# Substitutions in a minibinder against a Knr4/Smi1-like domain-containing protein

The target is a Knr4/Smi1-like domain-containing protein.

Target sequence: MRQQPPPPPLTEAEAAEAEQELGVSLPPEYRDYLREVSAGGALARLERTERGWWWAGNDEAMRALLAVPFPHPDSYDEADDELAAREPRAEAFEDEAAYADAWRAWDDEAGEFEDLKTAGAVVVQEHGCGFSTLLAVTGPLAGTVWWDGRATCDRIVPLSLDHLGGARPVRFAEWLEHGSWALLPPDWPRHPSTPVVPLPAAQLRVRDERHSWTS

Starting binder sequence: MDKKEIKETVEYFSKNFGVDKEKLYNILYDLILYTPIGFEPDKVKSPPELKDKQDRNIYKYLKRQFRHLDAEEAFEILKFLRKAQIKYLEEIKR

All structures and binding effects described here are computed predictions, and none has been checked by experiment.

## 1. Positions 53 and 60

The first design changes lysine 53 to proline and lysine 60 to glutamine, both in the binder's third helix, and gives a predicted gain over the starting sequence.

Lys53 rests against target Asp154, whereas Pro53 makes no lasting contact. Lys60 forms a salt bridge with target Glu114 but lies near the like charge of target Lys117. Neutral Gln60 still touches Glu114 and adds a hydrogen bond to target Asp107. Elsewhere, binder Phe13 leaves target Ala151, and binder Lys63 loses its salt bridge to target Asp108. Reaching Asp107 may outweigh these losses, although neither substitution can be credited alone. Both are kept, and this design becomes the parent, the best sequence so far and the basis for comparison.

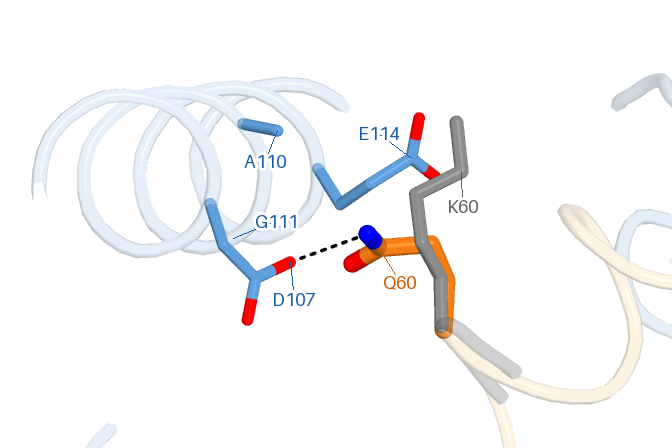
Lysine 60 to glutamine, with the old side chain in gray, the new one in orange, and target Asp107, Ala110, Gly111 and Glu114 in blue. These views use one predicted model apiece and draw its polar contacts as dashes; the text follows the consensus of the predictions, so the two can differ.

## 2. Positions 16 and 64

Changing asparagine 16 to serine in the first helix and arginine 64 to glutamine in the third brings a large predicted loss.

Asn16 only grazes target Pro192, while Ser16 hydrogen-bonds to target His191. Arg64 forms a salt bridge with target Glu114, despite the positive target Arg150 nearby, and Gln64 trades this for a hydrogen bond to target Asp115. A neutral amide may be a poor replacement for a positive charge beside these acidic residues, though this pair cannot separate the two effects. The parent stays.

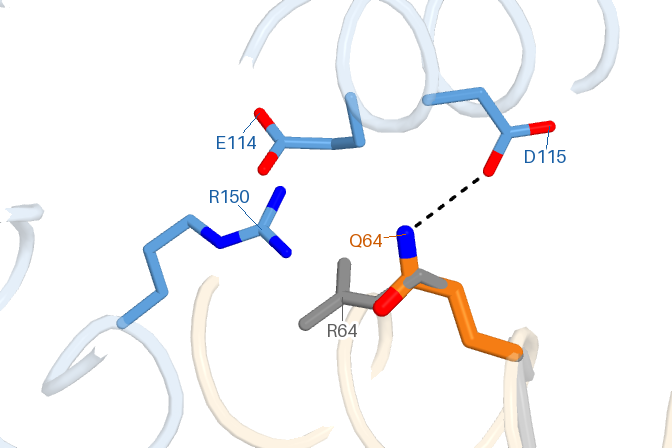
Arginine 64 to glutamine, beside target Glu114, Asp115 and Arg150.

## 3. Positions 61 and 64

This design takes tyrosine 61 to histidine and arginine 64 to tyrosine, both in the third helix. The predicted loss is large, and neither is kept.

In the parent, Tyr61 lies against target Gly130 and Ala151 and hydrogen-bonds to the Gly130 backbone. Histidine has a shorter reach, and tyrosine at position 64 has no positive charge to offer target Glu114. The variant cannot be placed reliably on the target, so any explanation rests only on what the old side chains do.

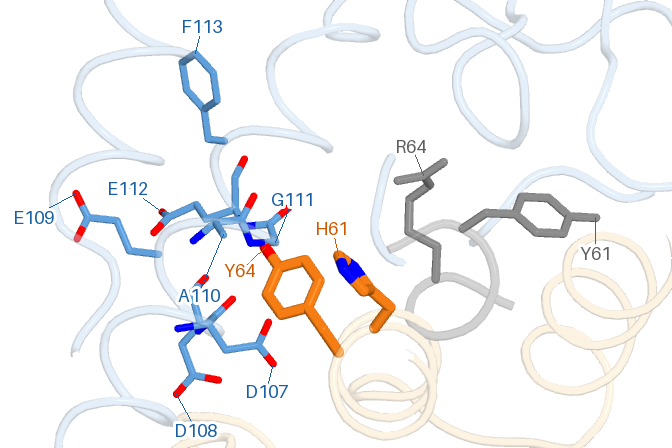
Tyrosine 61 to histidine and arginine 64 to tyrosine, overlaid on the parent's pose, with target residues Asp107 through Phe113.

## 4. Positions 59 and 64

Tyrosine 59 to arginine and arginine 64 to glutamate, again in the third helix, together produce a large predicted loss.

The parent's Tyr59 sits against target Trp103 and Asp107 and hydrogen-bonds to the latter. Arginine there removes the aromatic ring, while Glu64 would face target Glu114 with a like charge. Either could be harmful, but the modeled arrangement is too uncertain to show new contacts. Both substitutions are dropped.

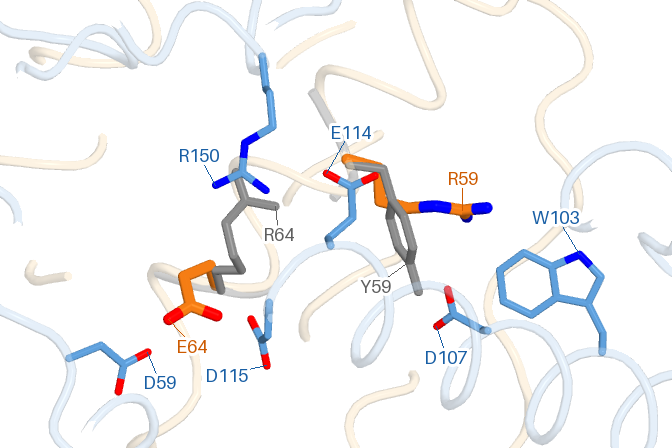
Tyrosine 59 to arginine and arginine 64 to glutamate, overlaid on the parent's pose, with target residues including Trp103, Asp107, Glu114 and Asp115.

## 5. Positions 8 and 36

With glutamate 8 changed to glutamine in the first helix and proline 36 to aspartate in a loop, predicted binding is essentially unchanged.

Glu8 brushes target Cys129, and Gln8 has no regular partner. Asp36 turns the proline's faint contact with target Arg104 into a salt bridge. Charged groups must give up some favorable contact with water to pair, which may be why the new bridge brings no evident benefit. The parent is retained.

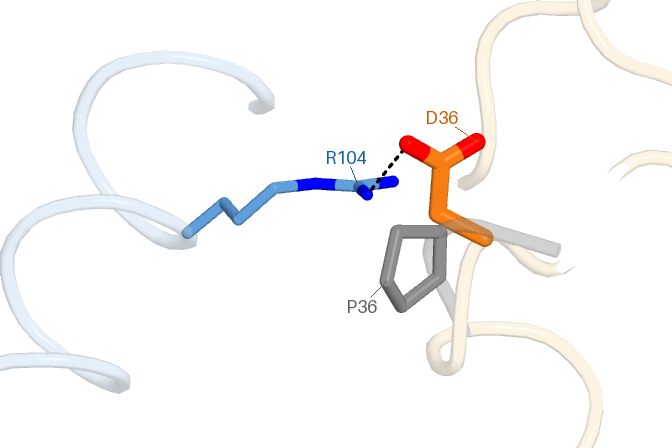
Proline 36 to aspartate, next to target Arg104.

## 6. Position 31

A single substitution in the second helix, leucine 31 to phenylalanine, yields a large predicted gain.

Neither side chain makes a steady contact with the target, so direct contacts do not explain the result. The binder does, however, adopt a different pose. The larger aromatic side chain may alter packing within the binder and thereby change the surface it presents.

In this pose, binder Tyr25 and Leu28 lie against target Trp213, binder Tyr29 against target Val206 and Arg210, and binder Asp30 against target Gly128 and Cys129. Binder Tyr34, which meets target Trp103 in the starting design, now contacts target Cys129 and Gln203. The second helix thus supplies a broad contact surface, while the third keeps many of its partners. This design becomes the parent, carrying Phe31, Pro53 and Gln60.

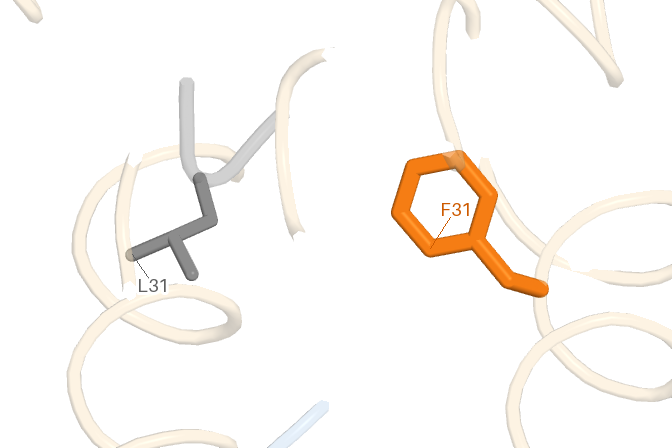
Leucine 31 to phenylalanine, with the old binder overlaid on the new pose and no target residue near enough to be drawn.

## 7. Positions 38 and 60

Glycine 38 to serine in a loop, combined with glutamine 60 to arginine in the third helix, leaves predicted binding about level.

Position 38 has no lasting target contact in either form. Arg60 replaces the glutamine's hydrogen bond to target Asp107 with a salt bridge to the same residue. This suggests that either a neutral or a charged donor can serve Asp107 from here. Neither substitution is carried forward.

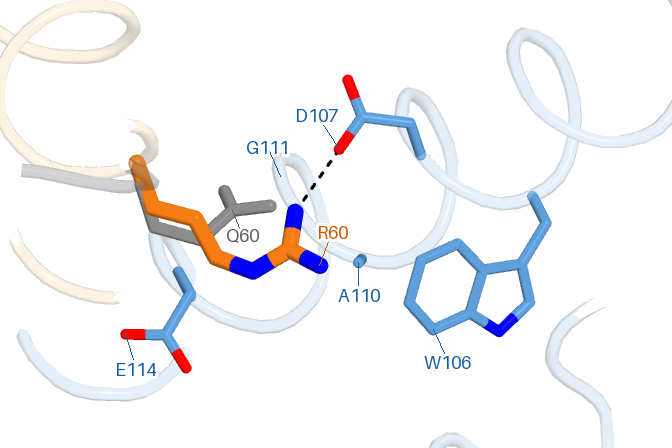
Glutamine 60 to arginine, among target Trp106, Asp107, Ala110, Gly111 and Glu114.

## 8. Positions 57 and 59

In the third helix, asparagine 57 to tyrosine and tyrosine 59 to methionine result in a predicted loss.

Tyr57 lies along target Thr152, Cys153 and Asp154 but gives up the asparagine's hydrogen bond to Asp154. Met59 retains none of the tyrosine's contacts with target Trp103 and Asp107. Elsewhere, binder Tyr29 gains contact with target Arg207, binder Tyr88 with target Val206, and binder Lys63 bridges to target Asp108. These additions apparently fail to repay the lost hydrogen bonds and aromatic packing, although the cost cannot be assigned to one position. The parent stands.

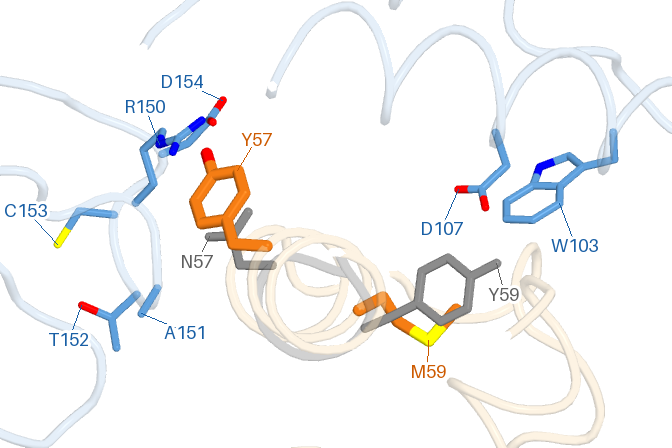
Asparagine 57 to tyrosine and tyrosine 59 to methionine, with target Trp103, Asp107 and Arg150 through Asp154.

## 9. Positions 25 and 54

This design changes tyrosine 25 to methionine in the second helix and glutamine 54 to threonine in the third, with no clear predicted gain or loss.

Tyr25 touches target Trp213 and Thr214 and hydrogen-bonds to the Trp213 backbone, all of which Met25 gives up. Gln54 bonds to the backbone of target Ala151 and leans on target Thr152, whereas the shorter Thr54 only skims them. The contacts would suggest a loss, so these interactions may matter less than they appear to. The parent is kept.

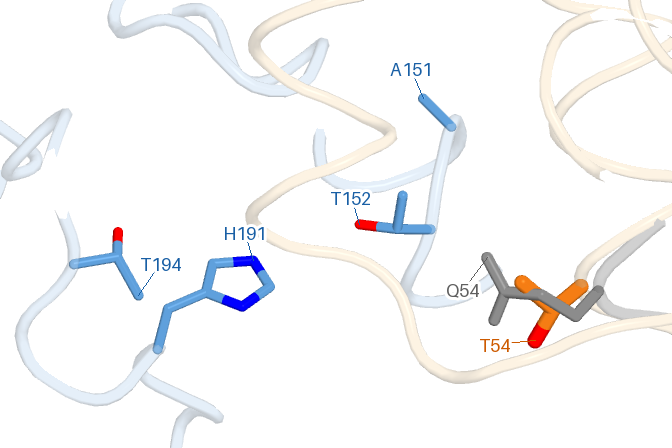
Glutamine 54 to threonine, near target Ala151, Thr152, His191 and Thr194.

## 10. Position 72

Shortening glutamate 72 to aspartate in the fourth helix makes little difference to predicted binding.

Both side chains form a salt bridge with target Arg104. The long, flexible arginine can probably accommodate an acid that is one carbon shorter. Glu72 remains in the parent.

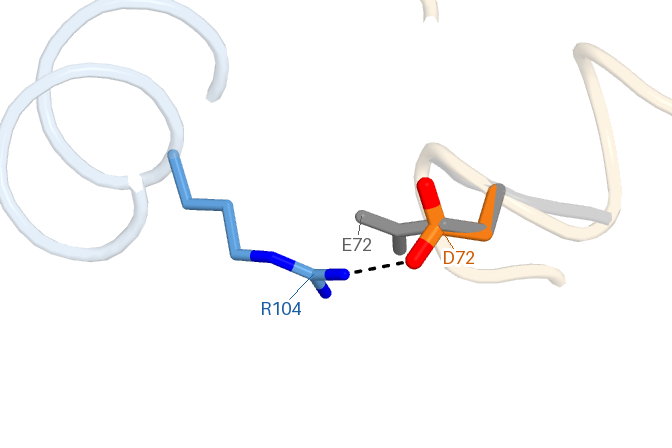
Glutamate 72 to aspartate, with target Arg104.

## 11. Positions 22 and 72

Glutamate 22 to glutamine in the second helix and glutamate 72 to asparagine in the fourth are together predicted to be about neutral.

Position 22 has no steady target partner before or after. Asn72 loses the salt bridge and makes only glancing contact with target Arg104. Meanwhile the pose shifts, bringing binder Phe31 against target Ala151. Either the bridge contributes little or the rearrangement compensates for it. The substitutions are not adopted.

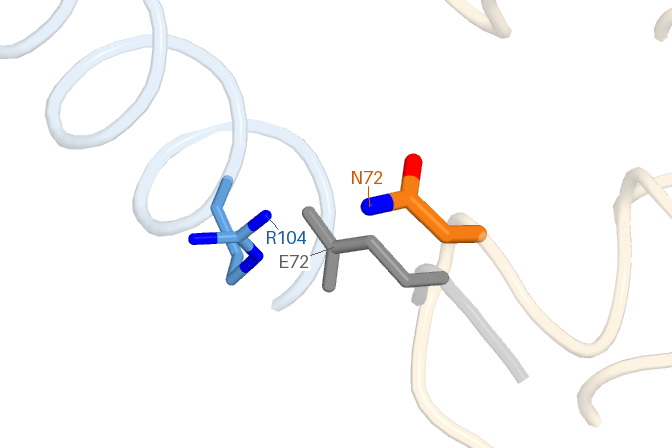
Glutamate 72 to asparagine, with target Arg104.

## 12. Position 70

Changing aspartate 70 to serine, in the loop before the fourth helix, has no appreciable predicted effect.

Asp70 is only marginally in contact with target Arg104, and Ser70 has no persistent contact. There seems to be little to lose at this fringe of the interface, and the parent carries on unchanged.

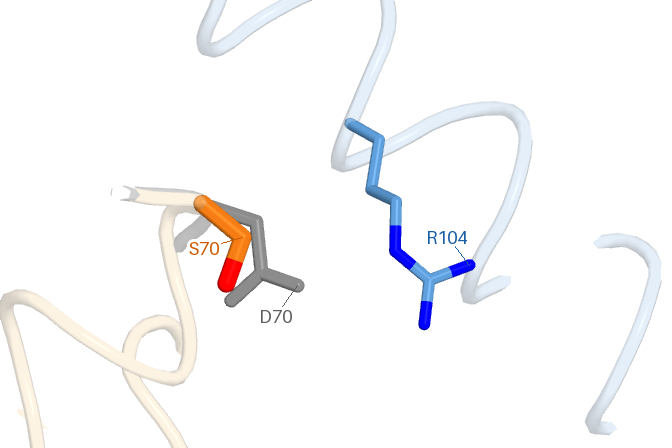
Aspartate 70 to serine, shown with target Arg104.

## 13. Position 30

Aspartate 30 to proline, in the second helix, roughly matches the parent in predicted binding.

Asp30 fits against target Gly128 and Cys129 and hydrogen-bonds to the Cys129 backbone. Pro30 keeps only the packing against Cys129. Proline often disturbs helices because it lacks a backbone amide hydrogen, yet the prediction tolerates both it and the lost bond here. The parent keeps Asp30.

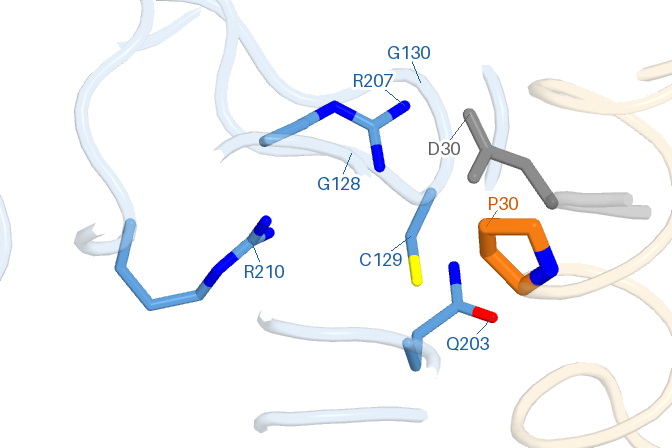
Aspartate 30 to proline, with target Gly128, Cys129, Gly130, Gln203, Arg207 and Arg210.

## 14. Positions 54 and 64

Two third-helix substitutions, glutamine 54 to proline and arginine 64 to phenylalanine, lead to a large predicted loss.

Pro54 loses the contacts with target Ala151 and Thr152. Phe64 lies against target Glu114 and Arg150 but cannot form a salt bridge. The pose shifts, and binder Tyr29, Ile32 and Tyr34 gain contacts with target Arg207, Val206 and the Ser193 backbone, respectively. Binder Asp30 comes away from target Gly128, and binder Arg67 from target Ala61.

Since design 9 tolerates losing the Gln54 hydrogen bond, the missing arginine is the likelier cause, although proline could also strain the helix. Both substitutions are discarded.

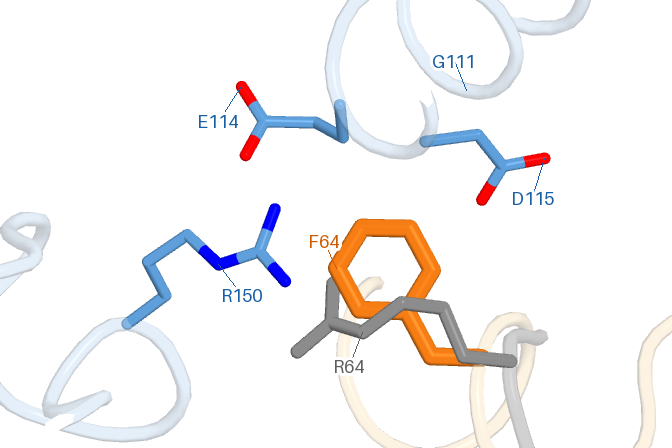
Arginine 64 to phenylalanine, among target Gly111, Glu114, Asp115 and Arg150.

## 15. Position 28

When leucine 28 is changed to valine in the second helix, predicted binding holds about steady.

Leu28 reaches the ring of target Trp213, and the shorter valine makes no steady contact. As in design 9, a contact with Trp213 appears dispensable, though neither design removes the contributions of binder positions 25 and 28 together. Leu28 stays.

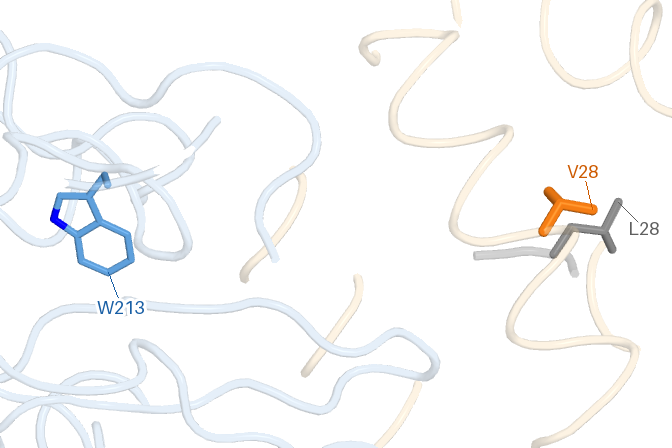
Leucine 28 to valine, beside target Trp213.

## 16. Position 48

Proline 48 to arginine, in the loop before the third helix, gives neither a clear predicted gain nor a loss.

Pro48 rests on target Trp103. Arg48 preserves that contact, extends to target Tyr99 and Ala100, and forms a salt bridge with target Glu96. The cost of ordering a long side chain and giving up proline's rigidity may offset the added interactions. The parent is unchanged.

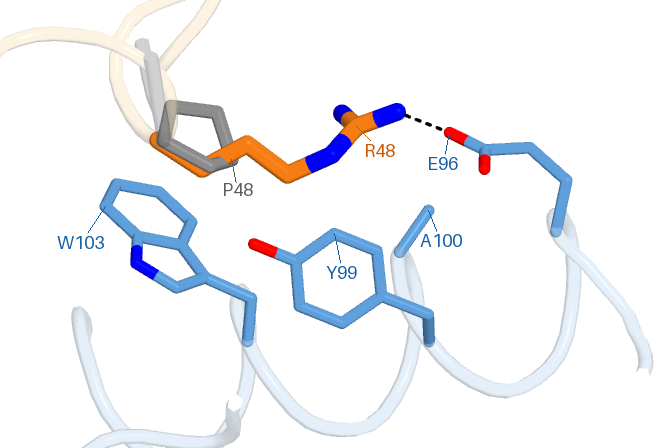
Proline 48 to arginine, with target Glu96, Tyr99, Ala100 and Trp103.

## 17. Position 64

Made on its own, arginine 64 to glutamine in the third helix causes a large predicted loss.

As in design 2, a hydrogen bond to target Asp115 replaces the salt bridge with target Glu114. The pose also shifts, and binder Glu72 loses its bridge to target Arg104. This time the effect traces to position 64 alone. Glutamine, tyrosine, glutamate and phenylalanine all lack a positive charge and all appear here in designs with large predicted losses, suggesting that the pairing with Glu114 anchors the helix. Arg64 is retained.

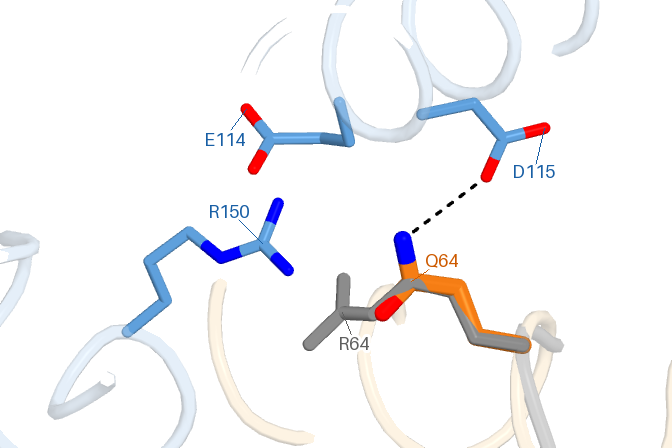
Arginine 64 to glutamine, with target Glu114, Asp115 and Arg150.

## 18. Position 63

Changing lysine 63 to arginine in the third helix leaves predicted binding much as it is.

Lys63 forms a salt bridge with target Asp107 and a hydrogen bond to its backbone. Arg63 loses the backbone bond but bridges to both target Asp107 and Asp108. The exchange appears even, and the parent keeps its lysine.

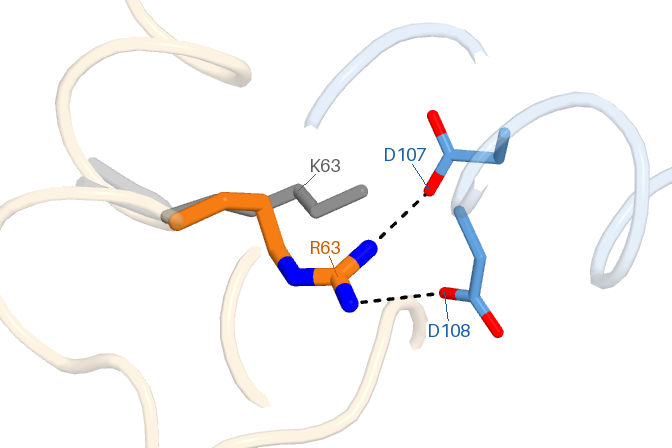
Lysine 63 to arginine, facing target Asp107 and Asp108.

## What the predictions favor

The best design overall is design 6, with a large predicted gain over the start. It combines leucine 31 to phenylalanine, lysine 53 to proline and lysine 60 to glutamine, and its interface is modeled with confidence.

Final binder sequence: MDKKEIKETVEYFSKNFGVDKEKLYNILYDFILYTPIGFEPDKVKSPPELKDPQDRNIYQYLKRQFRHLDAEEAFEILKFLRKAQIKYLEEIKR

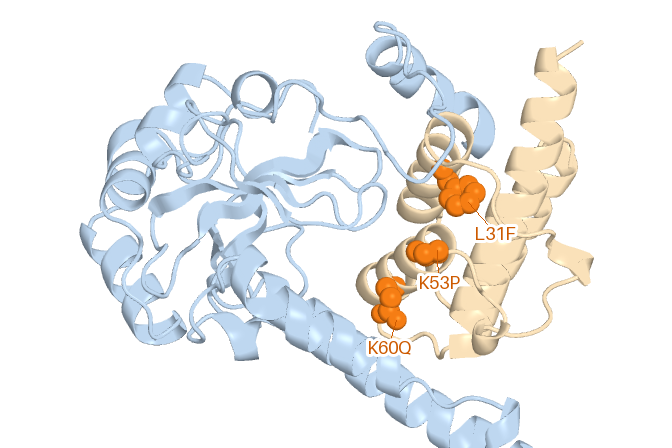
The final complex, with the target in pale blue, the binder in pale orange, and the substituted side chains Phe31, Pro53 and Gln60 as orange spheres.

The predictions favor a third helix that presents positive charges and hydrogen-bond donors to an acidic target surface. The best-supported requirement is arginine at binder position 64, paired with target Glu114. Around it, binder Arg56 pairs with target Glu87, and binder Arg67 with target Asp59 and Asp115, although neither position is varied. Target Asp107 accepts glutamine or arginine from binder position 60, and lysine or arginine from position 63.

Binder Tyr59 against target Trp103, binder Tyr61 against target Gly130 and Ala151, and binder Asn57 at target Asp154 also look worth preserving, though the evidence comes only from paired substitutions. Phenylalanine is favored at binder position 31, apparently through an indirect effect on the pose, in which the second helix meets the target around Cys129 and from Gln203 to Thr214.

Binder positions 25, 28, 30, 48, 54 and 72 touch the target but tolerate the replacements in the neutral designs, and extra salt bridges from positions 36 and 48 bring no predicted gain. The predictions argue against replacing Asn57 and Tyr59 together and, most strongly, against a neutral or acidic side chain at position 64.